The target is a sensor histidine kinase from Streptosporangium canum.

Target sequence: MSLAGEAESARSVLAAAGIEVELALAHEELPAEVENVLGTVLREAVTNVLTHSSARHCAITTVTEEDTVRLRVCNDGVRSDRGRPGSAGIGNLTTRLAALDGRLGTAREDGWFELTAQAPVTRRPSPLPAG

Starting minibinder sequence: MSLYPQIRFMADLFMEIFEQADSEEEKEKVKKLLEKAYKKFKAMIPEDDPELKEFLREIFHELREYMKEDIEEKEKEKKKQ

In silico complex, binder last:
């Protein structure tokens, strides 16, 4: 199960919802753990677009730059007066990305929401939490 | 490259968005979206691949039943309360 295949499937569902989708995938091959976490991030981001926004446009992009892969999911139709549902899911993904020396961030600007997830594509040992 | 994994990803996505729907109106929107998605995935399948067509039909049947059972269970629980 590849991130690219998941992004194509997500595009199909978003298009069925009447959302215009830009898909721009420019990442290199990923370690399985990184690819799995980014796939989960993609699923959560798309779920939020479909259930908690009035999006008419969505962009899904990936890029690998200097041994770091970045996934971006952006959508319009975001209201400033509502909290975003799914905060617990995003928190769990932040922790999983941090275990891979990555990070997850969100931003809102001009009626758009952006979720960005990134991780190194060359695996580095991370300290595990001491019990 | 096979459409089987893409159909499975779509199925998992629909289960997630249905579970996150907070109202009956939102759940009905998910059901309508499911039918639109069925048409799009069906159009992706080559005419000479009846096994993949049947797999798609089976997956969407299971999704429809999942969404039907969940609604019925919640209605029964409200009635008991």
């Amino acid at each position: 199960m590849s991130l690219a295949g998941e992004a194509e499937s997500a595009r199909s569902v978003l298009a069925a919802a009447g959302i215009e989708v830009e898909l721009a995938l420019a990442h290199e091959e990923l370690p399985a753990e990184v690819e799995n976490v980014l796939g989960t991030v993609l699923r959560e981001a798309v779920t939020n677009v479909l259930t908690h926004s009035s999006a008419r446009h969505c962009a899904i992009t990936t890029v690998t730059e200097e041994d770091t892969v970045r996934l971006r999911v952006c959508n319009d139709g975001v209201r400033s007066d509502r909290g975003r549902p799914g905060s617990a899911g995003i928190g769990n993904l932040t922790t999983r990305l941090a275990a891979l020396d990555g990070r997850l961030g969100t931003a809102r600007e001009d009626g758009w929401f952006e979720l960005t997830a990134q991780a190194p594509v060359t695996r580095r040992p991370s300290p595990l939490p001491a019990g | 490259m096979s459409l089987y994994p893409q159909i499975r990803f779509m199925a998992d996505l629909f289960m997630e968005i249905f579970e996150q729907a907070d109202s009956e109106e939102e759940k009905e929107k998910v059901k309508k979206l499911l039918e639109k998605a069925y048409k799009k995935f069906k159009a992706m399948i080559p005419e000479d691949d009846p096994e993949l067509k049947e797999f798609l039909r089976e997956i969407f049947h299971e999704l429809r039943e999942y969404m039907k059972e969940d609604i019925e269970e919640k209605e029964k629980e409200k009635k008991k309360q």

All structures here are computed, and the effects on binding are predictions that no experiment has tested.

The first mutant combines I17R, in the binder's first helix, with D22E in the loop that follows. Predicted affinity falls sharply. Ile17 rests against the target's Thr47, Leu50 and Thr51, while Asp22 has no consistent partner. The mutant cannot be placed reliably on the target. A long, charged arginine may be too much for that patch, but its effect cannot be separated from the loop change.

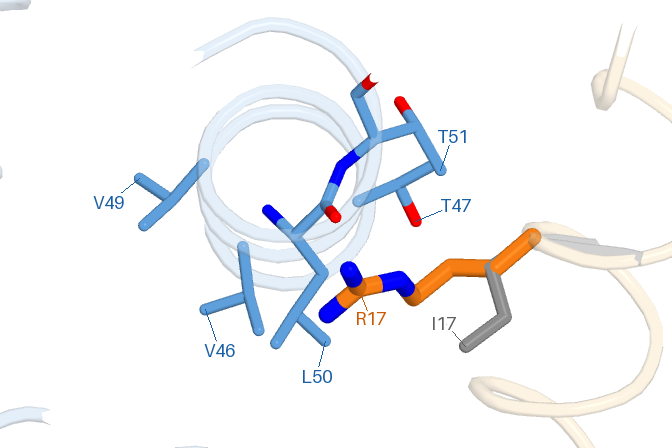
I17R overlaid on the earlier pose, with the old side chain in gray, the new one in orange, and target residues including Thr47, Leu50 and Thr51 in blue. Only one of the repeated predictions is pictured each time, with dashes for its possible hydrogen bonds; some don't hold up in repeat predictions, and the text doesn't count them.

Back on the starting design, F9Q in the first helix is expected to hurt. The Phe9 ring lies against the target's Glu6, Ser9, Ala10 and Arg43, and with glutamine the binding geometry becomes uncertain. A flexible, polar amide is probably a poor substitute for that broad, flat surface.

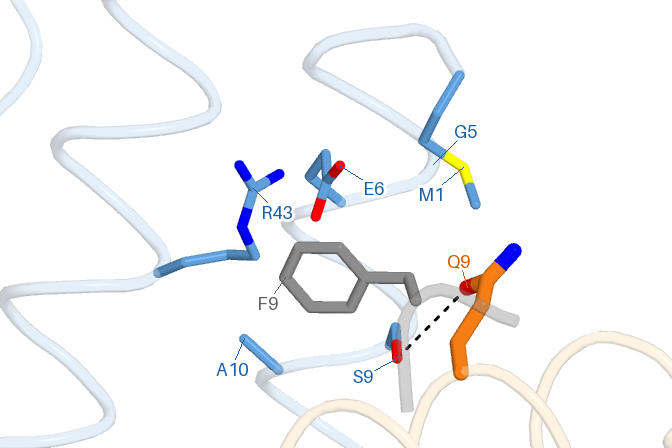
F9Q beside the target's Glu6, Ser9, Ala10 and Arg43.

Q6D and M10F, both in the first helix, together leave predicted affinity about the same. Gln6 touches the target's Ser9 and makes a backbone hydrogen bond with it; Asp6 touches and hydrogen-bonds to both Ser9 and Ser12. Phe10 meets the target's Val13 just as methionine does. Elsewhere, the binder's Leu13, Ile17 and Phe41 lose their contacts with Val13, Thr51 and Ser12, respectively, so gains and losses may cancel. The starting sequence remains the working design.

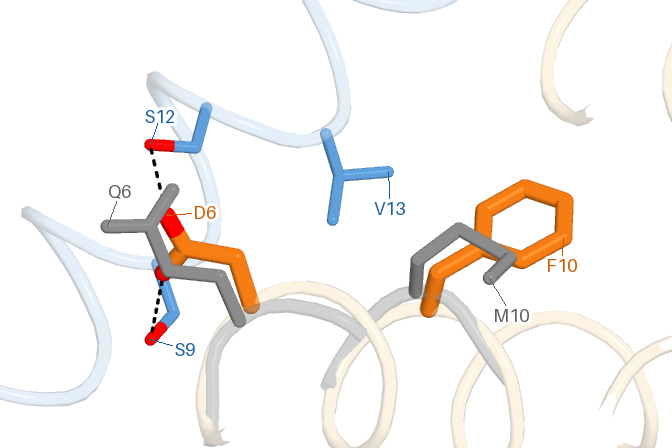
Q6D and M10F near the target's Ser9, Ser12 and Val13, with the old binder overlaid on the new pose.

Q6L on its own gives a poorer predicted binder. Leucine replaces the polar glutamine next to the target's Ser9 with a branched hydrocarbon. It may fit this spot less well, but the modeled complex is too uncertain to show why.

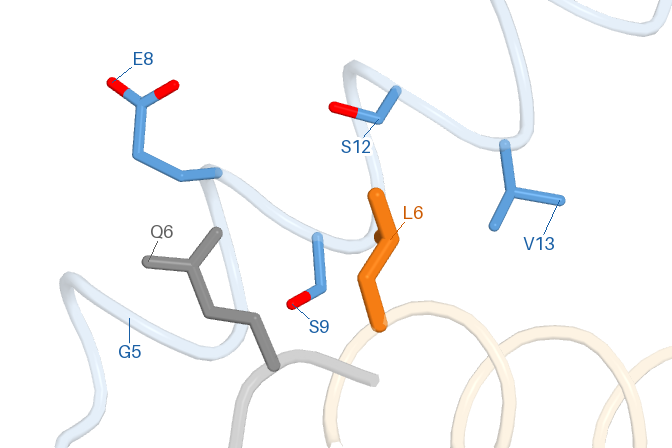
Q6L with the target's Glu8, Ser9, Ser12 and Val13.

Next comes I17S, and predicted affinity rises substantially. The packing of isoleucine against the target's Thr47, Leu50 and Thr51 gives way to a backbone hydrogen bond between Ser17 and Thr51. The binder's second helix also gains contacts: Lys36 with the target's Ala17, and Ala37 and Phe41 with Ala16. A plausible reading is that removing bulk from one helix lets the other settle against the target. This mutant becomes the working design.

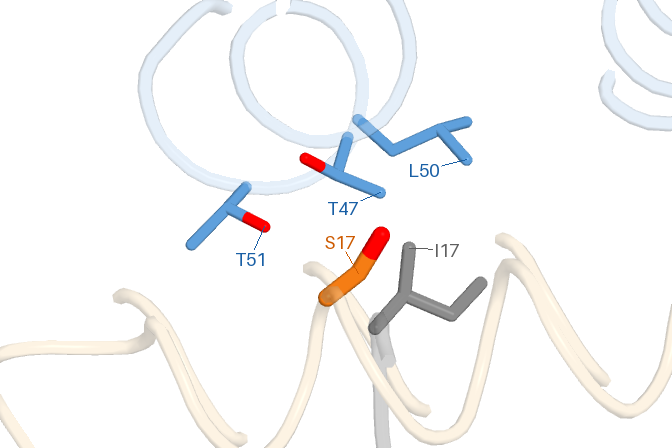
I17S facing the target's Thr47, Leu50 and Thr51.

K29R, in the second helix, is expected to help. Lys29 hydrogen-bonds to Ser54 in a target loop, whereas Arg29 bonds to the backbone of Ser53 and lies against both serines. The charge is unchanged, so the benefit probably comes from arginine's flat guanidinium group, which offers more surface and more hydrogen-bond donors. Arg29 joins Ser17 in the working design.

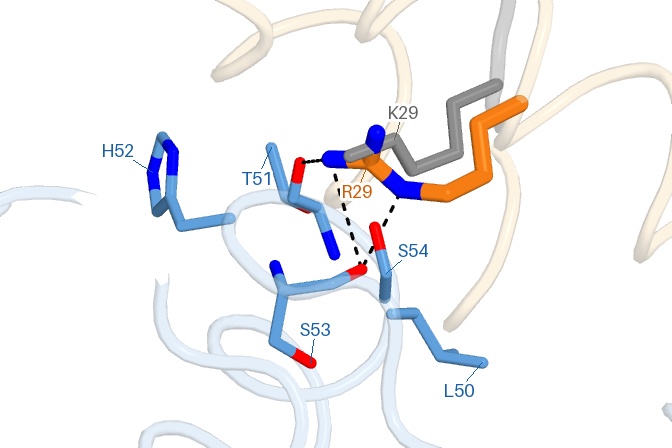
K29R alongside the target's His52, Ser53 and Ser54.

A mutant pairing Q20L in the first helix with E26V in the second scores far below the working design. Gln20 sits against the target's Thr47, which Leu20 only grazes. Glu26 touches and hydrogen-bonds to the target's His52, while Val26, whose side chain cannot make such a bond, meets Thr51 instead. The binder's Ser17 also loses its hydrogen bonds to Thr51, although Leu13 gains contact with Thr47 and Leu50. Trading polar links for hydrophobic contact seems costly here, but either substitution could be responsible.

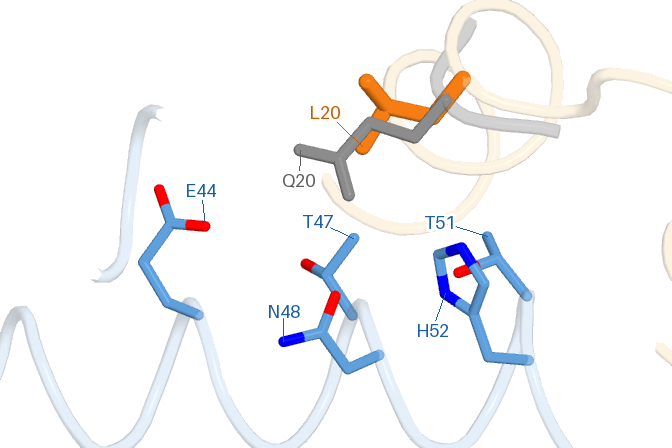
Q20L near the target's Thr47, Asn48 and Thr51.

With Q6T and S17Q together, predicted affinity is much lower. In the working design, Gln6 only brushes the target's Ser9 and Ser12, while Ser17 hydrogen-bonds to Thr51. No dependable arrangement emerges for the mutant. Renewed bulk at position 17 is the natural suspect, given how isoleucine compares with serine, though Thr6 may contribute.

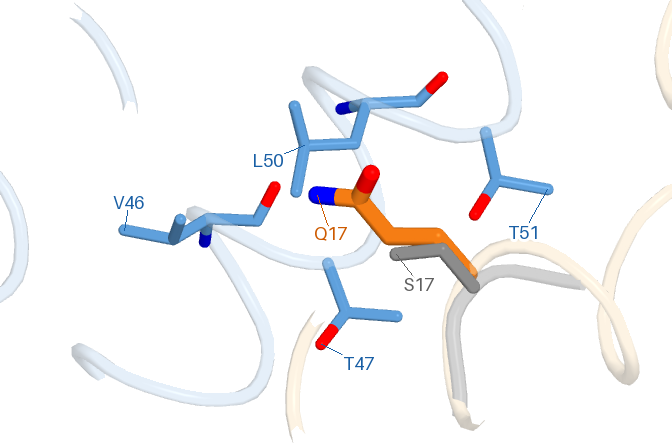
S17Q overlaid on the earlier pose, beside the target's Thr47, Leu50 and Thr51.

F9G makes the working design a poorer predicted binder. Phe9 covers the target's Ser9, Ala10 and Arg43; glycine, with no side chain, keeps no lasting contact, and the binder's Phe41 loses touch with the target's Val13. The missing ring is the likely cause, and glycine's flexibility may also weaken the helix.

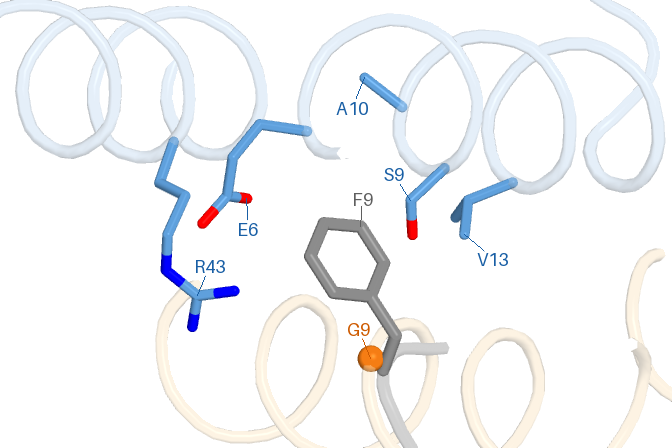
F9G with the target's Ser9, Ala10, Val13 and Arg43.

The next mutant carries R29I and A37G, both in the second helix, and predicted affinity falls steeply. Arg29 normally engages the target's Ser53 and Ser54, and Ala37 nestles against Ala16 with a hydrogen bond between their backbones. The mutant's placement is unreliable, leaving only general chemistry as a guide: isoleucine lacks arginine's reach and side-chain donors, and glycine removes a methyl group that supports both packing and helix formation.

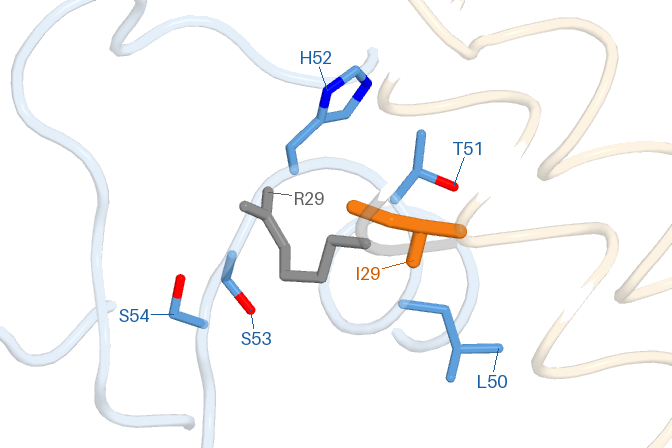
R29I next to the target's His52, Ser53 and Ser54.

A37E alone is expected to hurt considerably. Glu37 keeps alanine's contact with the target's Ala16 and also reaches Val13, while the binder's Phe9 picks up Met1 and its Leu13 picks up Thr47 and Leu50. However, Glu26 leaves the target's His52, and Arg29 loses its bond to the Ser53 backbone. A larger, charged residue at this close approach appears to shift the binder, and the added packing does not seem to repay the polar contacts lost farther along the helix.

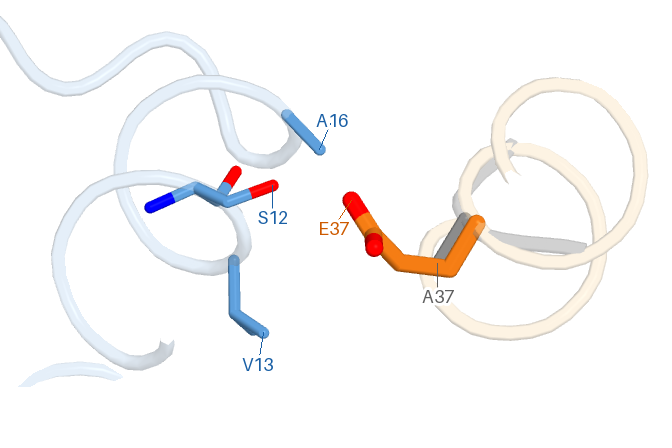
A37E near the target's Ser12, Val13 and Ala16, with the old binder overlaid on the new pose.

With S17A, predicted affinity is essentially unchanged. Alanine gives up the hydroxyl's hydrogen bond to the target's Thr51 but keeps the backbone one, and it rests against Leu50 and Thr51. A salt bridge also appears between the binder's Asp12 and the target's Arg43. This suggests that small size matters more than the hydroxyl at position 17, although the new contacts may be compensating. The working design keeps serine.

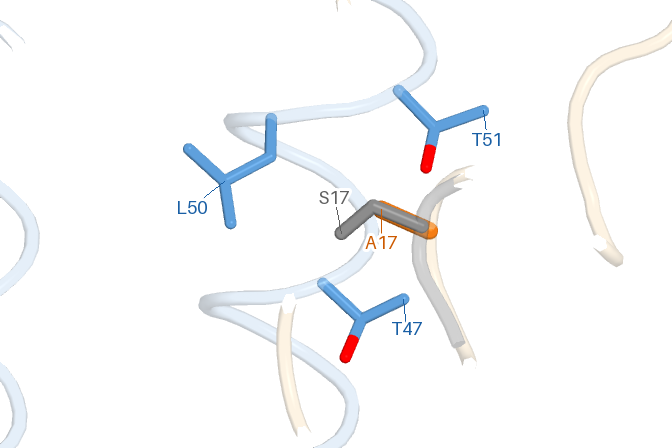
S17A facing the target's Thr47, Leu50 and Thr51.

Combining M10Q and F14Y in the first helix gives a much poorer predicted binder. Gln10 still meets the target's Val13, but Tyr14 lies against Val13 where Phe14 lies against Leu50. The binder's Ser17 loses a hydrogen bond to Thr51 and its Glu26 parts from His52, while Phe9 gains the target's Met1. Both substitutions add polar groups opposite hydrophobic side chains, which may unsettle the fit; their separate effects are unknown.

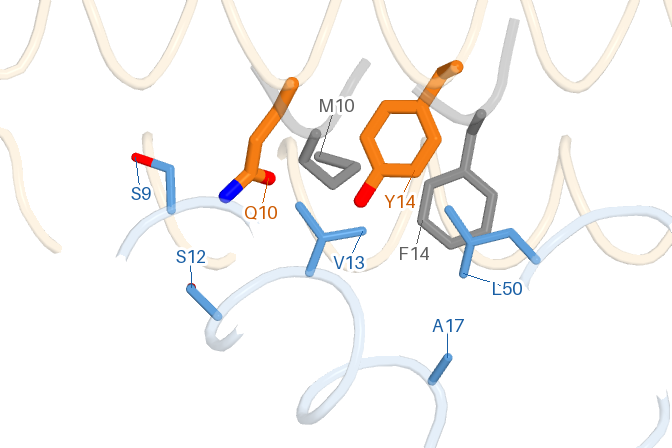
M10Q and F14Y with the target's Val13, Ala17 and Leu50.

Q6V and L13I, also in the first helix, come next, and predicted affinity is higher. Val6, like glutamine, only skims the target's Ser9 and Ser12, and now Val13 too. Leu13 contacts the target's Val13 and Val46, whereas Ile13 contacts Arg43 and Val46. The binder's Arg29 loses its packing against Ser53. Isoleucine branches closer to the backbone and may suit this surface better, but the contacts do not clearly explain the gain or assign it to one substitution. Both enter the working design.

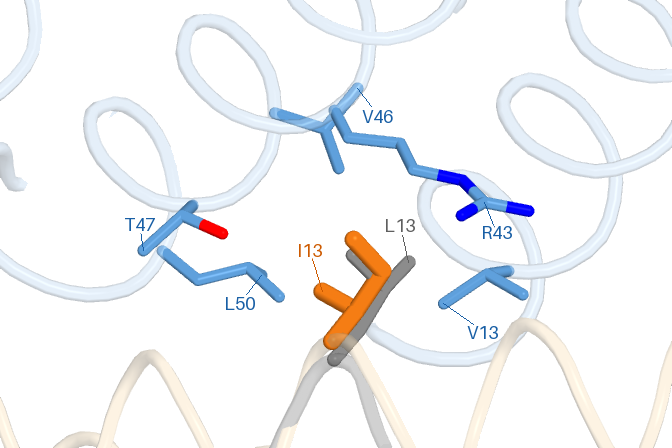
L13I among the target's Val13, Arg43 and Val46.

F9G is tried again in this new background and scores far below the working design. Phe9 here spans the target's Ser9, Ala10, Val13 and Arg43, while Gly9 hardly reaches Met1 and Ser9. The binder's Pro5 and Val6 gain contacts near the start of the target chain, but Phe14 leaves Leu50 and Ser17 loses its hydrogen bonds to Thr51. The penalty is larger than before, and the distant losses suggest that the ring helps position the whole helix.

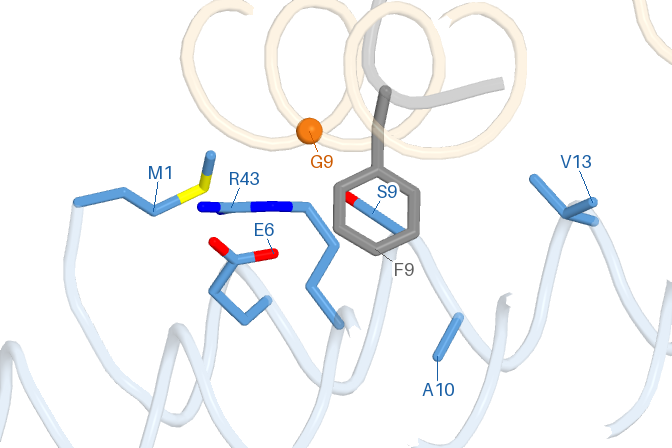
F9G beside the target's Met1, Ser9, Ala10, Val13 and Arg43.

When E26D and K40I are made together in the second helix, predicted affinity falls a long way. Asp26 has glutamate's charge but is one carbon shorter, and the hydrogen bond to the target's His52 gives way to faint contact with Thr51 and His52. Ile40 sits against the target's Ala16, as lysine does. Lost reach at position 26 is the more visible explanation, though a cost from Ile40 cannot be excluded.

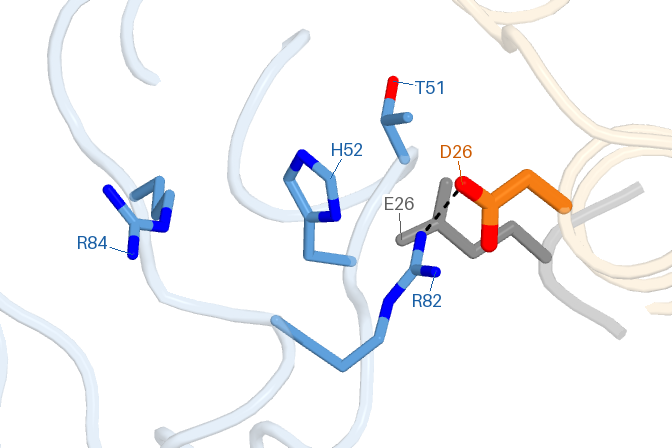
E26D near the target's Thr51, His52, Arg82 and Arg84.

The best design overall carries Q6V, L13I, I17S and K29R. Its predicted affinity is far higher than that of the starting design, and its interface is modeled with confidence.

Final sequence: MSLYPVIRFMADIFMESFEQADSEEEKERVKKLLEKAYKKFKAMIPEDDPELKEFLREIFHELREYMKEDIEEKEKEKKKQ

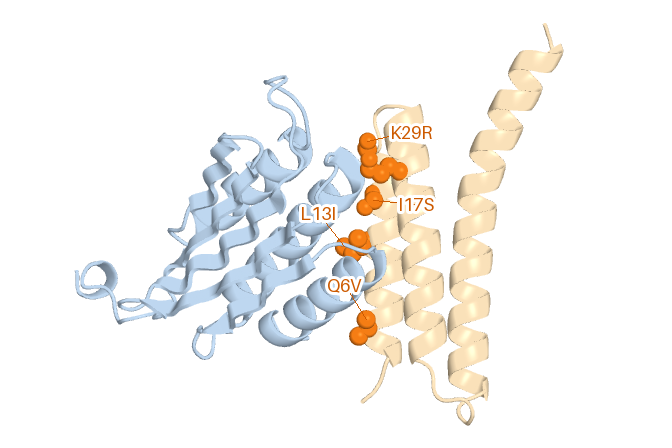
The final complex, with the target in pale blue, the binder in pale orange, and the side chains from Q6V, L13I, I17S and K29R as orange spheres.

For this target, the predictions favor a binder with a hydrophobic center. Phe9 supplies a broad ring over the target's Ser9, Ala10, Val13 and Arg43, and both glutamine and glycine do worse there. The binder's Met10, Ile13, Phe14, Leu33 and Phe41 cover the surface formed by Val13, Ala16, Ala17, Val46 and Leu50. Making positions 10 and 14 more polar together is disfavored. Position 6, at the edge, follows no simple rule.

Where the helices approach closely, the predictions favor small side chains: serine or alanine at binder position 17, opposite Thr51, and alanine at 37, opposite Ala16. Larger residues at either site appear only in designs with much lower predicted affinity.

Around the target's His52 to Ser54, the models favor long polar side chains, with glutamate at binder position 26 and arginine at 29, though the evidence for Glu26 comes only from paired substitutions. The binder's Asp22 adds a salt bridge to the target's Arg84 in the final model. The changes to avoid are those that gain packing elsewhere while pulling the binder off Thr51 and His52, a pattern that recurs among the mutants with the largest predicted losses.